# Designing an antibody against a DUF4258 protein

The target is a DUF4258 domain-containing protein from Bacillota, and the binder is an antibody Fv. All structures and binding outcomes here are computed predictions, not laboratory measurements.

Target sequence: MLFDIDDIRRALQEDNIQWSGHVLTRMQQREIKVKDVIKCVLSGEIIEYYSSDYPFPSCLIAGRCDNDKVLHVVCSLGEGNVWMITAYYPNTNEWLEDFKTRRR

Starting design: VH: QVQLVQSGAEVKETGESLNISCKVSGNIYFFDSTSWVRQMPGNGLEWMGRIFIHLGKSNYRPSFQGHVTISADKSTSTAYLQWRSLKASDTAMYYCARSDSTGDNPGAFDNALHIWGQGTMVTVSS VL: EIVMTQSPLTLPVTPGAPASISCRSSQSLVRYDGDNYLDWYLQKPGQSPQLLIYLASNRASGVPDRFSGSGSGTDFTLKISRVEAEDVGVYYCMQTLQSFDFGQGTRLEIK

Here is the predicted structure of the unmutated complex.
Amino acid sequence: MLFDIDDIRRALQEDNIQWSGHVLTRMQQREIKVKDVIKCVLSGEIIEYYSSDYPFPSCLIAGRCDNDKVLHVVCSLGEGNVWMITAYYPNTNEWLEDFKTRRR
Amino acid sequence: QVQLVQSGAEVKETGESLNISCKVSGNIYFFDSTSWVRQMPGNGLEWMGRIFIHLGKSNYRPSFQGHVTISADKSTSTAYLQWRSLKASDTAMYYCARSDSTGDNPGAFDNALHIWGQGTMVTVSS
Amino acid sequence: EIVMTQSPLTLPVTPGAPASISCRSSQSLVRYDGDNYLDWYLQKPGQSPQLLIYLASNRASGVPDRFSGSGSGTDFTLKISRVEAEDVGVYYCMQTLQSFDFGQGTRLEIK
Repeated sequence: MLFDIDDIRRALQEDNIQWSGHVLTRMQQREIKVKDVIKCVLSGEIIEYYSSDYPFPSCLIAGRCDNDKVLHVVCSLGEGNVWMITAYYPNTNEWLEDFKTRRR
Repeated sequence: QVQLVQSGAEVKETGESLNISCKVSGNIYFFDSTSWVRQMPGNGLEWMGRIFIHLGKSNYRPSFQGHVTISADKSTSTAYLQWRSLKASDTAMYYCARSDSTGDNPGAFDNALHIWGQGTMVTVSS
Repeated sequence: EIVMTQSPLTLPVTPGAPASISCRSSQSLVRYDGDNYLDWYLQKPGQSPQLLIYLASNRASGVPDRFSGSGSGTDFTLKISRVEAEDVGVYYCMQTLQSFDFGQGTRLEIK
């Protein structure tokens, strides 16, 4: 693997996290708070890697936020930073009930 | 305001080198990319490749890999499209266009080409 | 490389009538959170291209609401509810997942 969850958490603890206005706008539209994303990263696990993403490889993290909901967070790790790409609540149309396994 | 200003039209001969430019004014963030798009006479649009100016990283459509070089100067916020040896088939209009990852516009996740330059016409005679 | 196929290639339209342009991709354009990475661009005669629609259905800033995008997966549609003379030009779809690919273009003409 290119990196693991501890690499992401280390960058987060060092305040090397970057947010775009786009990701913050999408989070607001989806009623996702910064604290929910942080909780997801700190308590969740990487369930997919996107090694071909450019300019840096990215991954999908699944974790719990407030109200015991599962949140999906996509971020990348590059040049000493964690780059927040997107966050959303997964649905059962695309994911099994564990929200970690894609439906076929 | 973010603007893209391209260098002027070029008339060249086969075998000559060429470097055309696209100057970006305004803020540029790490995930802002600048693309080059070719339009041959009477034809549609072709994406050639892009550069993330702040990162110095570029990638290309495979058919253009090795035929052109996309580079940038961070200090002047300028992207370049460069040929070592022009062919007659390089006669085309070349546009630069960029994504916009600021909070004022859709971010890196849409990848869309929100802002376009005015175009640079390149004519290559045999 | 993802093949992008537009239809029709030429679309003559009476002023005030609706218009519809189809774009099909050789593979799904759905990514991360279910977004479809498909844009629509317009190139008016003698002008640079301009973005109309991004992520299949979002209108770019300043684009009139008579333009709308829809579709998902591999099939996408651009609609113009009432065509105006200023809408003349060539319309392109483009996939934006990776190594971007344009469709071949649809020329909209006033008849």

The site includes a helix bearing His22 and Arg26, a loop from Asp53 to Phe56, and strands carrying Tyr50, Val74, Trp83 and Tyr88. Target residues have no prefix, while H: and L: mark the antibody's heavy and light chains, each numbered sequentially. Every variant is built on and compared with the reference, the best design so far.

## The helix and the Pro55 patch

Do H:Leu55Phe and H:Phe109Asp tend to improve or spoil binding? H:Leu55 rests on Pro55 and Phe56, and H:Phe109 on His22, Ile85 and Thr86.

Result: They improve predicted binding, and this variant becomes the reference. H:Phe55 additionally reaches Trp83, while H:Asp109 hydrogen-bonds to His22 and Thr86 and forms a salt bridge with Arg26. Fuller hydrophobic packing and charge pairing may both contribute.

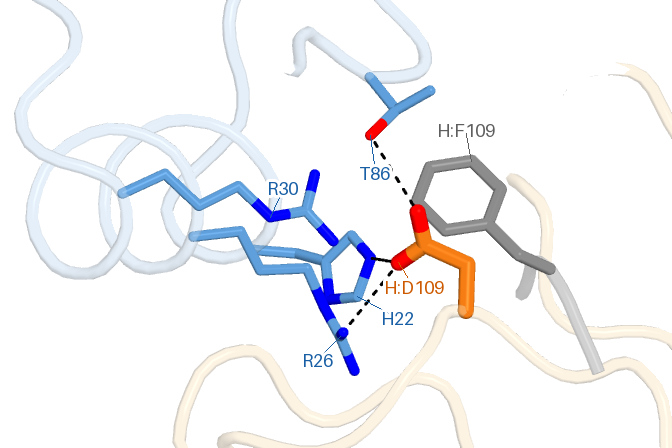
H:Phe109Asp near His22, Arg26 and Thr86, with the old binder overlaid on the new pose: old side chain gray, new orange, target blue. The close-ups each come from a single predicted structure, whose polar contacts are dashed; the text counts only contacts that most of the models share.

Do H:Phe31Met, H:Phe52Tyr and H:Asp104Asn make a stronger binder, a weaker one, or no change? H:Phe31 touches Pro55, Trp83 and Ile85, H:Phe52 touches Tyr54 and Pro55, and H:Asp104 grazes Thr25.

Result: A stronger predicted binder, and the new reference. H:Met31 trades Ile85 for Phe56, H:Tyr52 keeps the same partners, and H:Asn104 makes no lasting contact. The antibody repositions, bringing H:Tyr29 against Trp83 and H:Phe55 against Glu79. Flexible methionine may ease this fit, though no mutation is isolated.

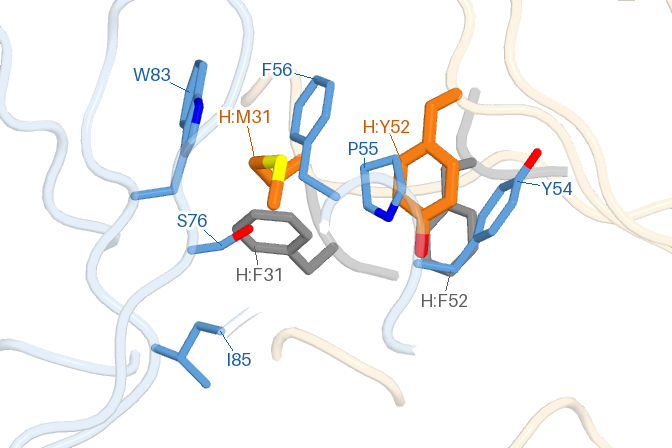
H:Phe31Met and H:Phe52Tyr beside Tyr54, Pro55, Phe56 and Trp83.

## The strand surface and the start of the helix

Does a variant with H:Met31Ala, H:Phe55His and L:Tyr32Trp hold on more tightly? Both heavy-chain residues cover Pro55, Phe56 and Trp83. L:Tyr32 lies against Tyr50, Val74 and Thr86, and its backbone hydrogen-bonds to Tyr88.

Result: Seemingly not; its predicted grip loosens greatly, and no reliable pose emerges. Alanine and histidine offer less hydrophobic surface, and tryptophan needs more room, so any could be responsible.

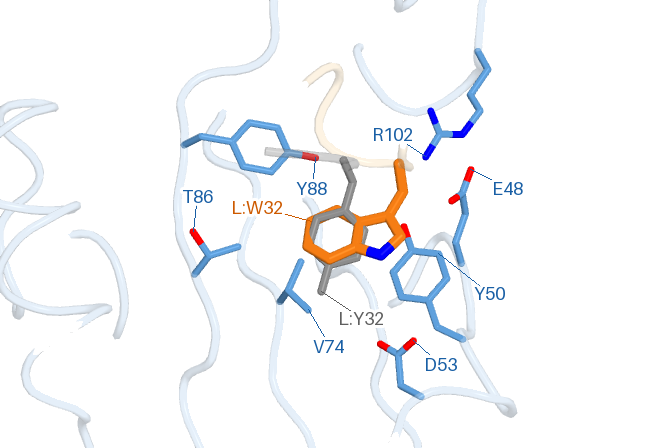
L:Tyr32Trp near Tyr50, Val74, Thr86 and Tyr88.

Is a variant with H:Ser101Val and L:Tyr32Phe expected to keep, gain or lose binding? H:Ser101 makes backbone-to-backbone hydrogen bonds with Gly21 and His22, while L:Tyr32 sits on the strands.

Result: Likely to lose much of it, with no dependable placement. Both mutations remove a hydroxyl, and branched valine might disturb the backbone pairing, but their effects cannot be separated.

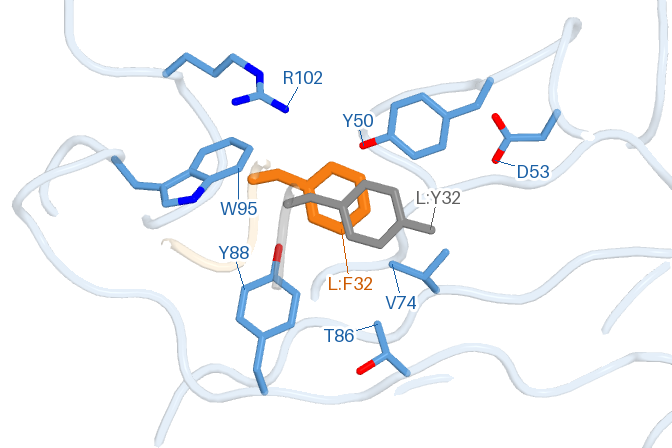
L:Tyr32Phe near Tyr50, Asp53, Val74 and Tyr88.

Can H:Phe55His, H:Ser101Asn and L:Leu55Met be regarded as beneficial? H:Phe55 covers the Pro55 patch, H:Ser101 meets Gly21 and His22, and L:Leu55 has no regular partner.

Result: No, they are predicted to be highly detrimental, and the pose is uncertain. Polar histidine may again suit the hydrophobic patch poorly.

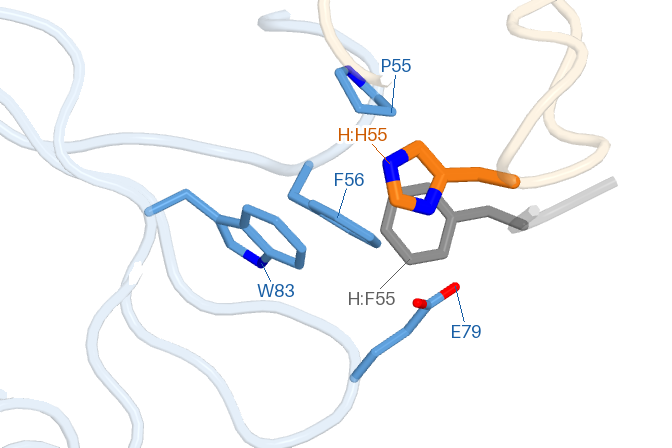
H:Phe55His beside Pro55, Phe56, Glu79 and Trp83.

Do H:Ser101Asn and L:Tyr32Ala improve or spoil binding? The serine bonds to the helix backbone, and the tyrosine covers Tyr50, Val74 and Thr86.

Result: They badly spoil predicted binding. H:Asn101 hydrogen-bonds to His22, but the backbone pairing disappears. L:Ala32 keeps only the backbone bond to Tyr88, so losing the ring's packing is a plausible cost.

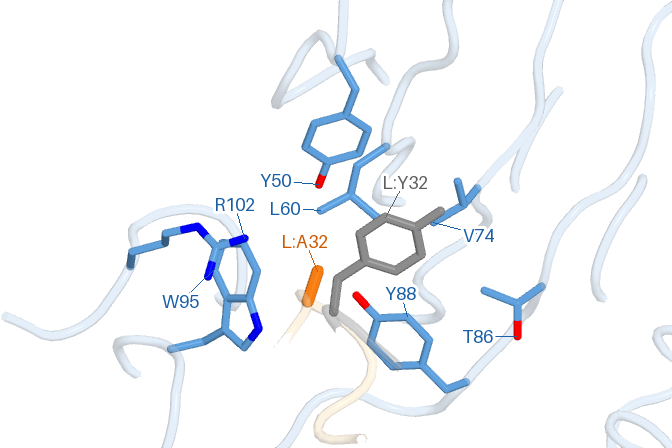
L:Tyr32Ala near Tyr50, Val74, Thr86 and Tyr88.

Where do H:Ser101His and L:Arg31Tyr belong: stronger, weaker or unchanged? The serine pairs with Gly21 and His22, while the arginine only brushes Ile85.

Result: A much weaker predicted binder. H:His101 keeps the backbone bond to His22 but not Gly21, and L:Tyr31 skims Asp53. H:Tyr29 leaves Trp83, and the salt bridge from L:Asp35 to Arg26 breaks, so the damage may be indirect.

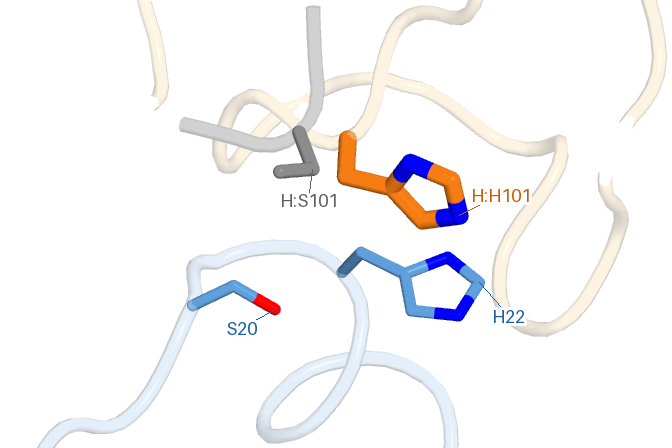
H:Ser101His beside Ser20 and His22.

## Around Trp83

Do H:Phe55Leu and H:Asn59Asp tighten the hold? H:Phe55 contacts Pro55, Phe56, Glu79 and Trp83, and H:Asn59 leans on Tyr54.

Result: Seemingly not; the modelled grip is far looser. H:Asp59 still meets Tyr54, but H:Leu55 no longer reaches Glu79 or Trp83, and H:Tyr29 also loses Trp83. This suggests the larger ring matters, although the added charge could also hurt.

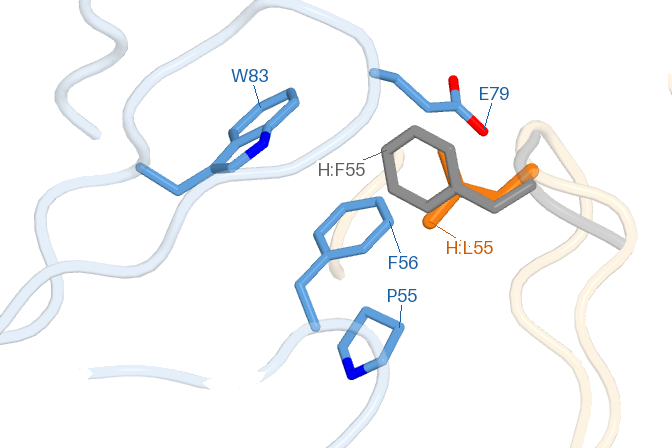
H:Phe55Leu beside Pro55, Phe56, Glu79 and Trp83.

Should H:Tyr29Ser and L:Asp33Val keep, gain or lose binding? H:Tyr29 touches Ser20 and Trp83, and L:Asp33 touches Thr86 and Tyr88.

Result: A large loss is predicted. H:Ser29 disengages, L:Val33 retains only Tyr88, and the antibody moves, taking H:Met31 off Pro55, Phe56 and Trp83. The tyrosine may help seat its whole loop.

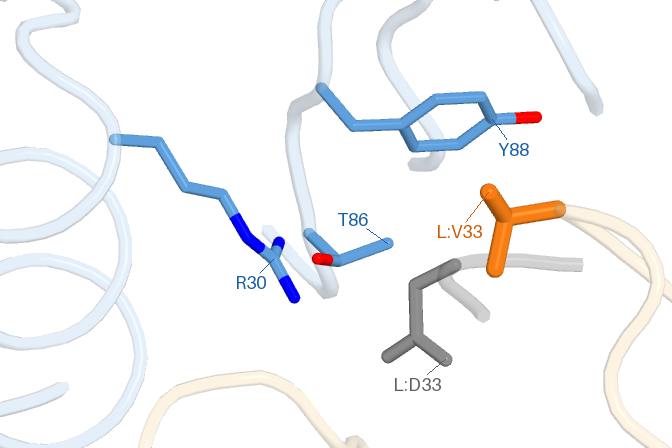
L:Asp33Val near Arg30, Thr86 and Tyr88.

## The third loops and their neighbours

Are H:His114Gly and L:Ser99Thr beneficial for engaging the target? Neither original residue contacts it consistently.

Result: Yes, they are predicted to be beneficial, and this becomes the reference. Neither new residue engages the target, but H:Pro106 now meets Gly21, and its backbone and that of H:Gly107 hydrogen-bond to His22. The mutations may let CDR-H3 settle differently.

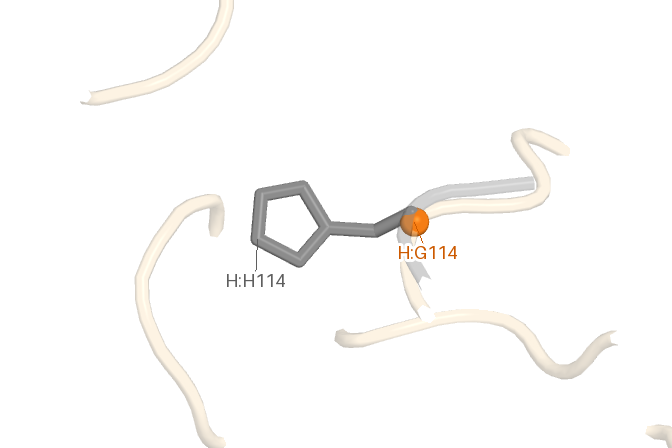
H:His114Gly, with no target residue close enough to draw.

Do H:Phe55Tyr and L:Arg31Gln tend to improve or spoil binding? H:Phe55 spans Pro55, Phe56, Glu79 and Trp83, and in this reference L:Arg31 forms a salt bridge with Asp53.

Result: They severely spoil predicted binding, leaving no trustworthy pose. The added hydroxyl may fit the patch poorly, and neutral glutamine cannot form a salt bridge; either could matter.

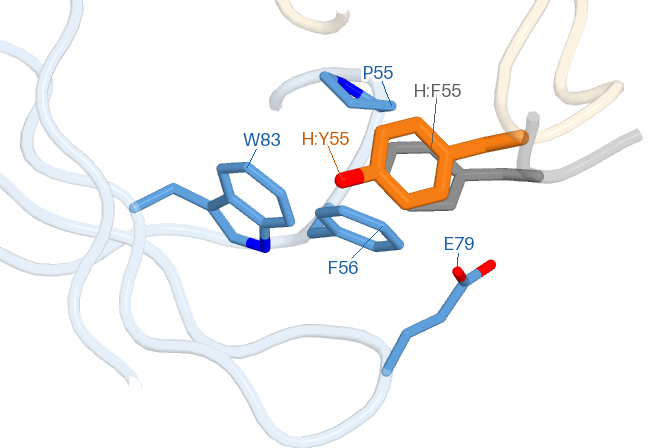
H:Phe55Tyr beside Pro55, Phe56, Glu79 and Trp83.

Do H:Ala108Asp and L:Asp33Tyr give a stronger, weaker or unchanged binder? H:Ala108 grazes His22, and L:Asp33 rests against Tyr88.

Result: Essentially no predicted change, so the reference stays. H:Asp108 forms a salt bridge with Arg26, and L:Tyr33 still meets Tyr88. However, H:Pro106 leaves the helix and L:Tyr32 loses its backbone bond to Tyr88, so gains and losses may cancel.

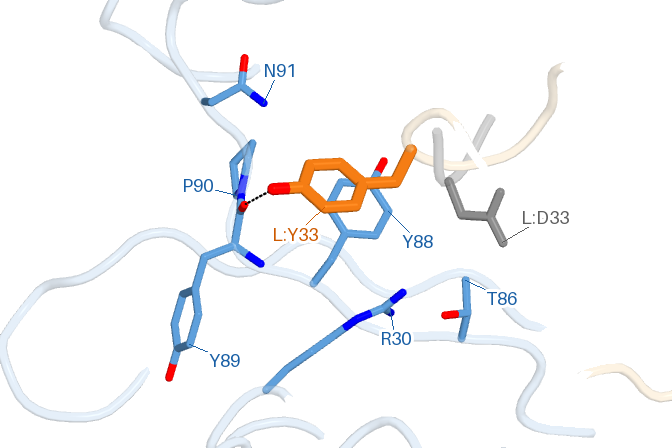
L:Asp33Tyr near Arg30, Thr86 and Tyr88.

Does a variant with H:Phe30Pro and H:Thr102Gly hold on more tightly? H:Phe30 touches Trp83, while H:Thr102 has no persistent contact.

Result: Seemingly not; its predicted grip stays similar, and neither mutation is kept. H:Pro30 still touches Trp83 and H:Gly102 remains free, though H:Pro106 slips off Gly21. Position 30 apparently does not need an aromatic ring.

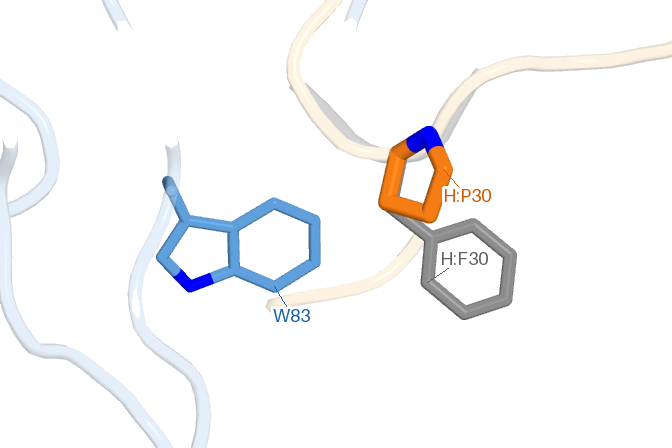
H:Phe30Pro beside Trp83.

Is H:Phe30Pro with H:Ser101Gln expected to keep, gain or lose binding? H:Phe30 meets Trp83, and H:Ser101 now only brushes Gly21 and His22.

Result: Likely to keep it, leaving the reference unchanged. Proline again preserves the Trp83 contact. H:Gln101 hydrogen-bonds to Ser20 and pairs with the Gly21 and His22 backbone, without a net gain. Size alone therefore seems not to explain the earlier losses involving position 101.

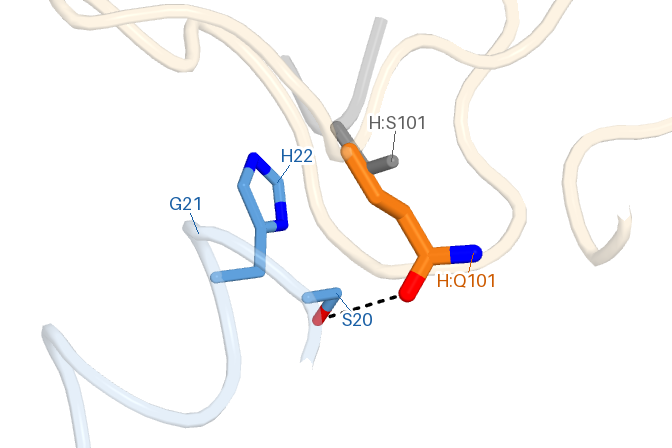
H:Ser101Gln beside Ser20, Gly21 and His22.

Can H:Pro106Phe, L:Tyr32Trp and L:Asp35Ser be considered beneficial? H:Pro106 meets Gly21 and His22, and L:Asp35 pairs with Arg26. L:Tyr32 touches Tyr50 and Val74 and hydrogen-bonds to Asp53 and Tyr88.

Result: No, they are strongly detrimental in the prediction. The antibody shifts, H:Phe106 only grazes Arg26, and L:Ser35 loses the salt bridge. L:Trp32 packs broadly but drops the bonds to Asp53 and Tyr88, bonding to Arg102 instead. Extra bulk seems not to repay the lost polar contacts.

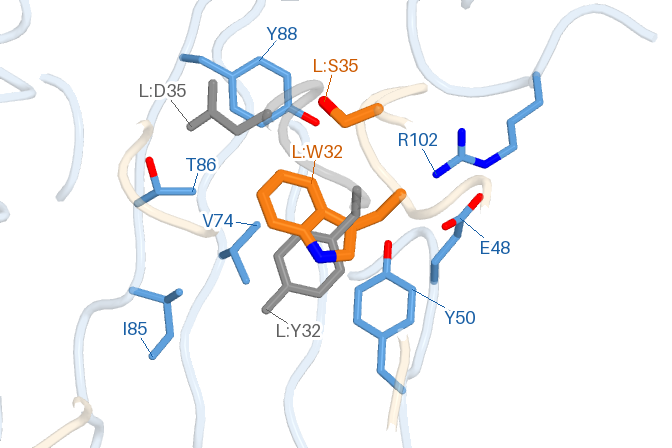
L:Tyr32Trp and L:Asp35Ser near Tyr50, Val74, Thr86 and Tyr88.

## The whole interface

The best design carries H:Phe31Met, H:Phe52Tyr, H:Leu55Phe, H:Asp104Asn, H:Phe109Asp, H:His114Gly and L:Ser99Thr. Its predicted binding is far better than the starting design's, with moderate confidence in the interface.

Final design: VH: QVQLVQSGAEVKETGESLNISCKVSGNIYFMDSTSWVRQMPGNGLEWMGRIYIHFGKSNYRPSFQGHVTISADKSTSTAYLQWRSLKASDTAMYYCARSDSTGNNPGADDNALGIWGQGTMVTVSS VL: EIVMTQSPLTLPVTPGAPASISCRSSQSLVRYDGDNYLDWYLQKPGQSPQLLIYLASNRASGVPDRFSGSGSGTDFTLKISRVEAEDVGVYYCMQTLQTFDFGQGTRLEIK

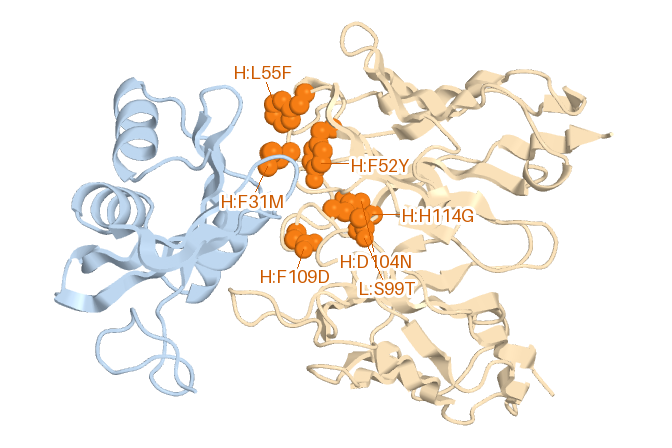
The final complex, with the target pale blue, the binder pale orange and side chains that differ from the start as orange spheres.

The predictions favor hydrophobic cover over Pro55, Phe56 and Trp83, supplied by H:Tyr29, H:Met31 and H:Phe55, with H:Tyr52 against Tyr54. On the strands they favor L:Tyr32, which combines ring packing with hydrogen bonds. They also favor complementary charges, with L:Arg31 facing Asp53 and L:Asp35 facing Arg26, and a CDR-H3 backbone that can bond to His22. H:Asp109 ends up simply touching His22, without its earlier salt bridge.

H:30 appears to tolerate proline, L:33 tyrosine and H:101 glutamine. Avoid replacing H:Phe55 or L:Tyr32, even with close relatives, shrinking H:Tyr29, or removing the charges at L:31 and L:35. Every such variant has much weaker predicted binding, although each carries other mutations that may share the blame.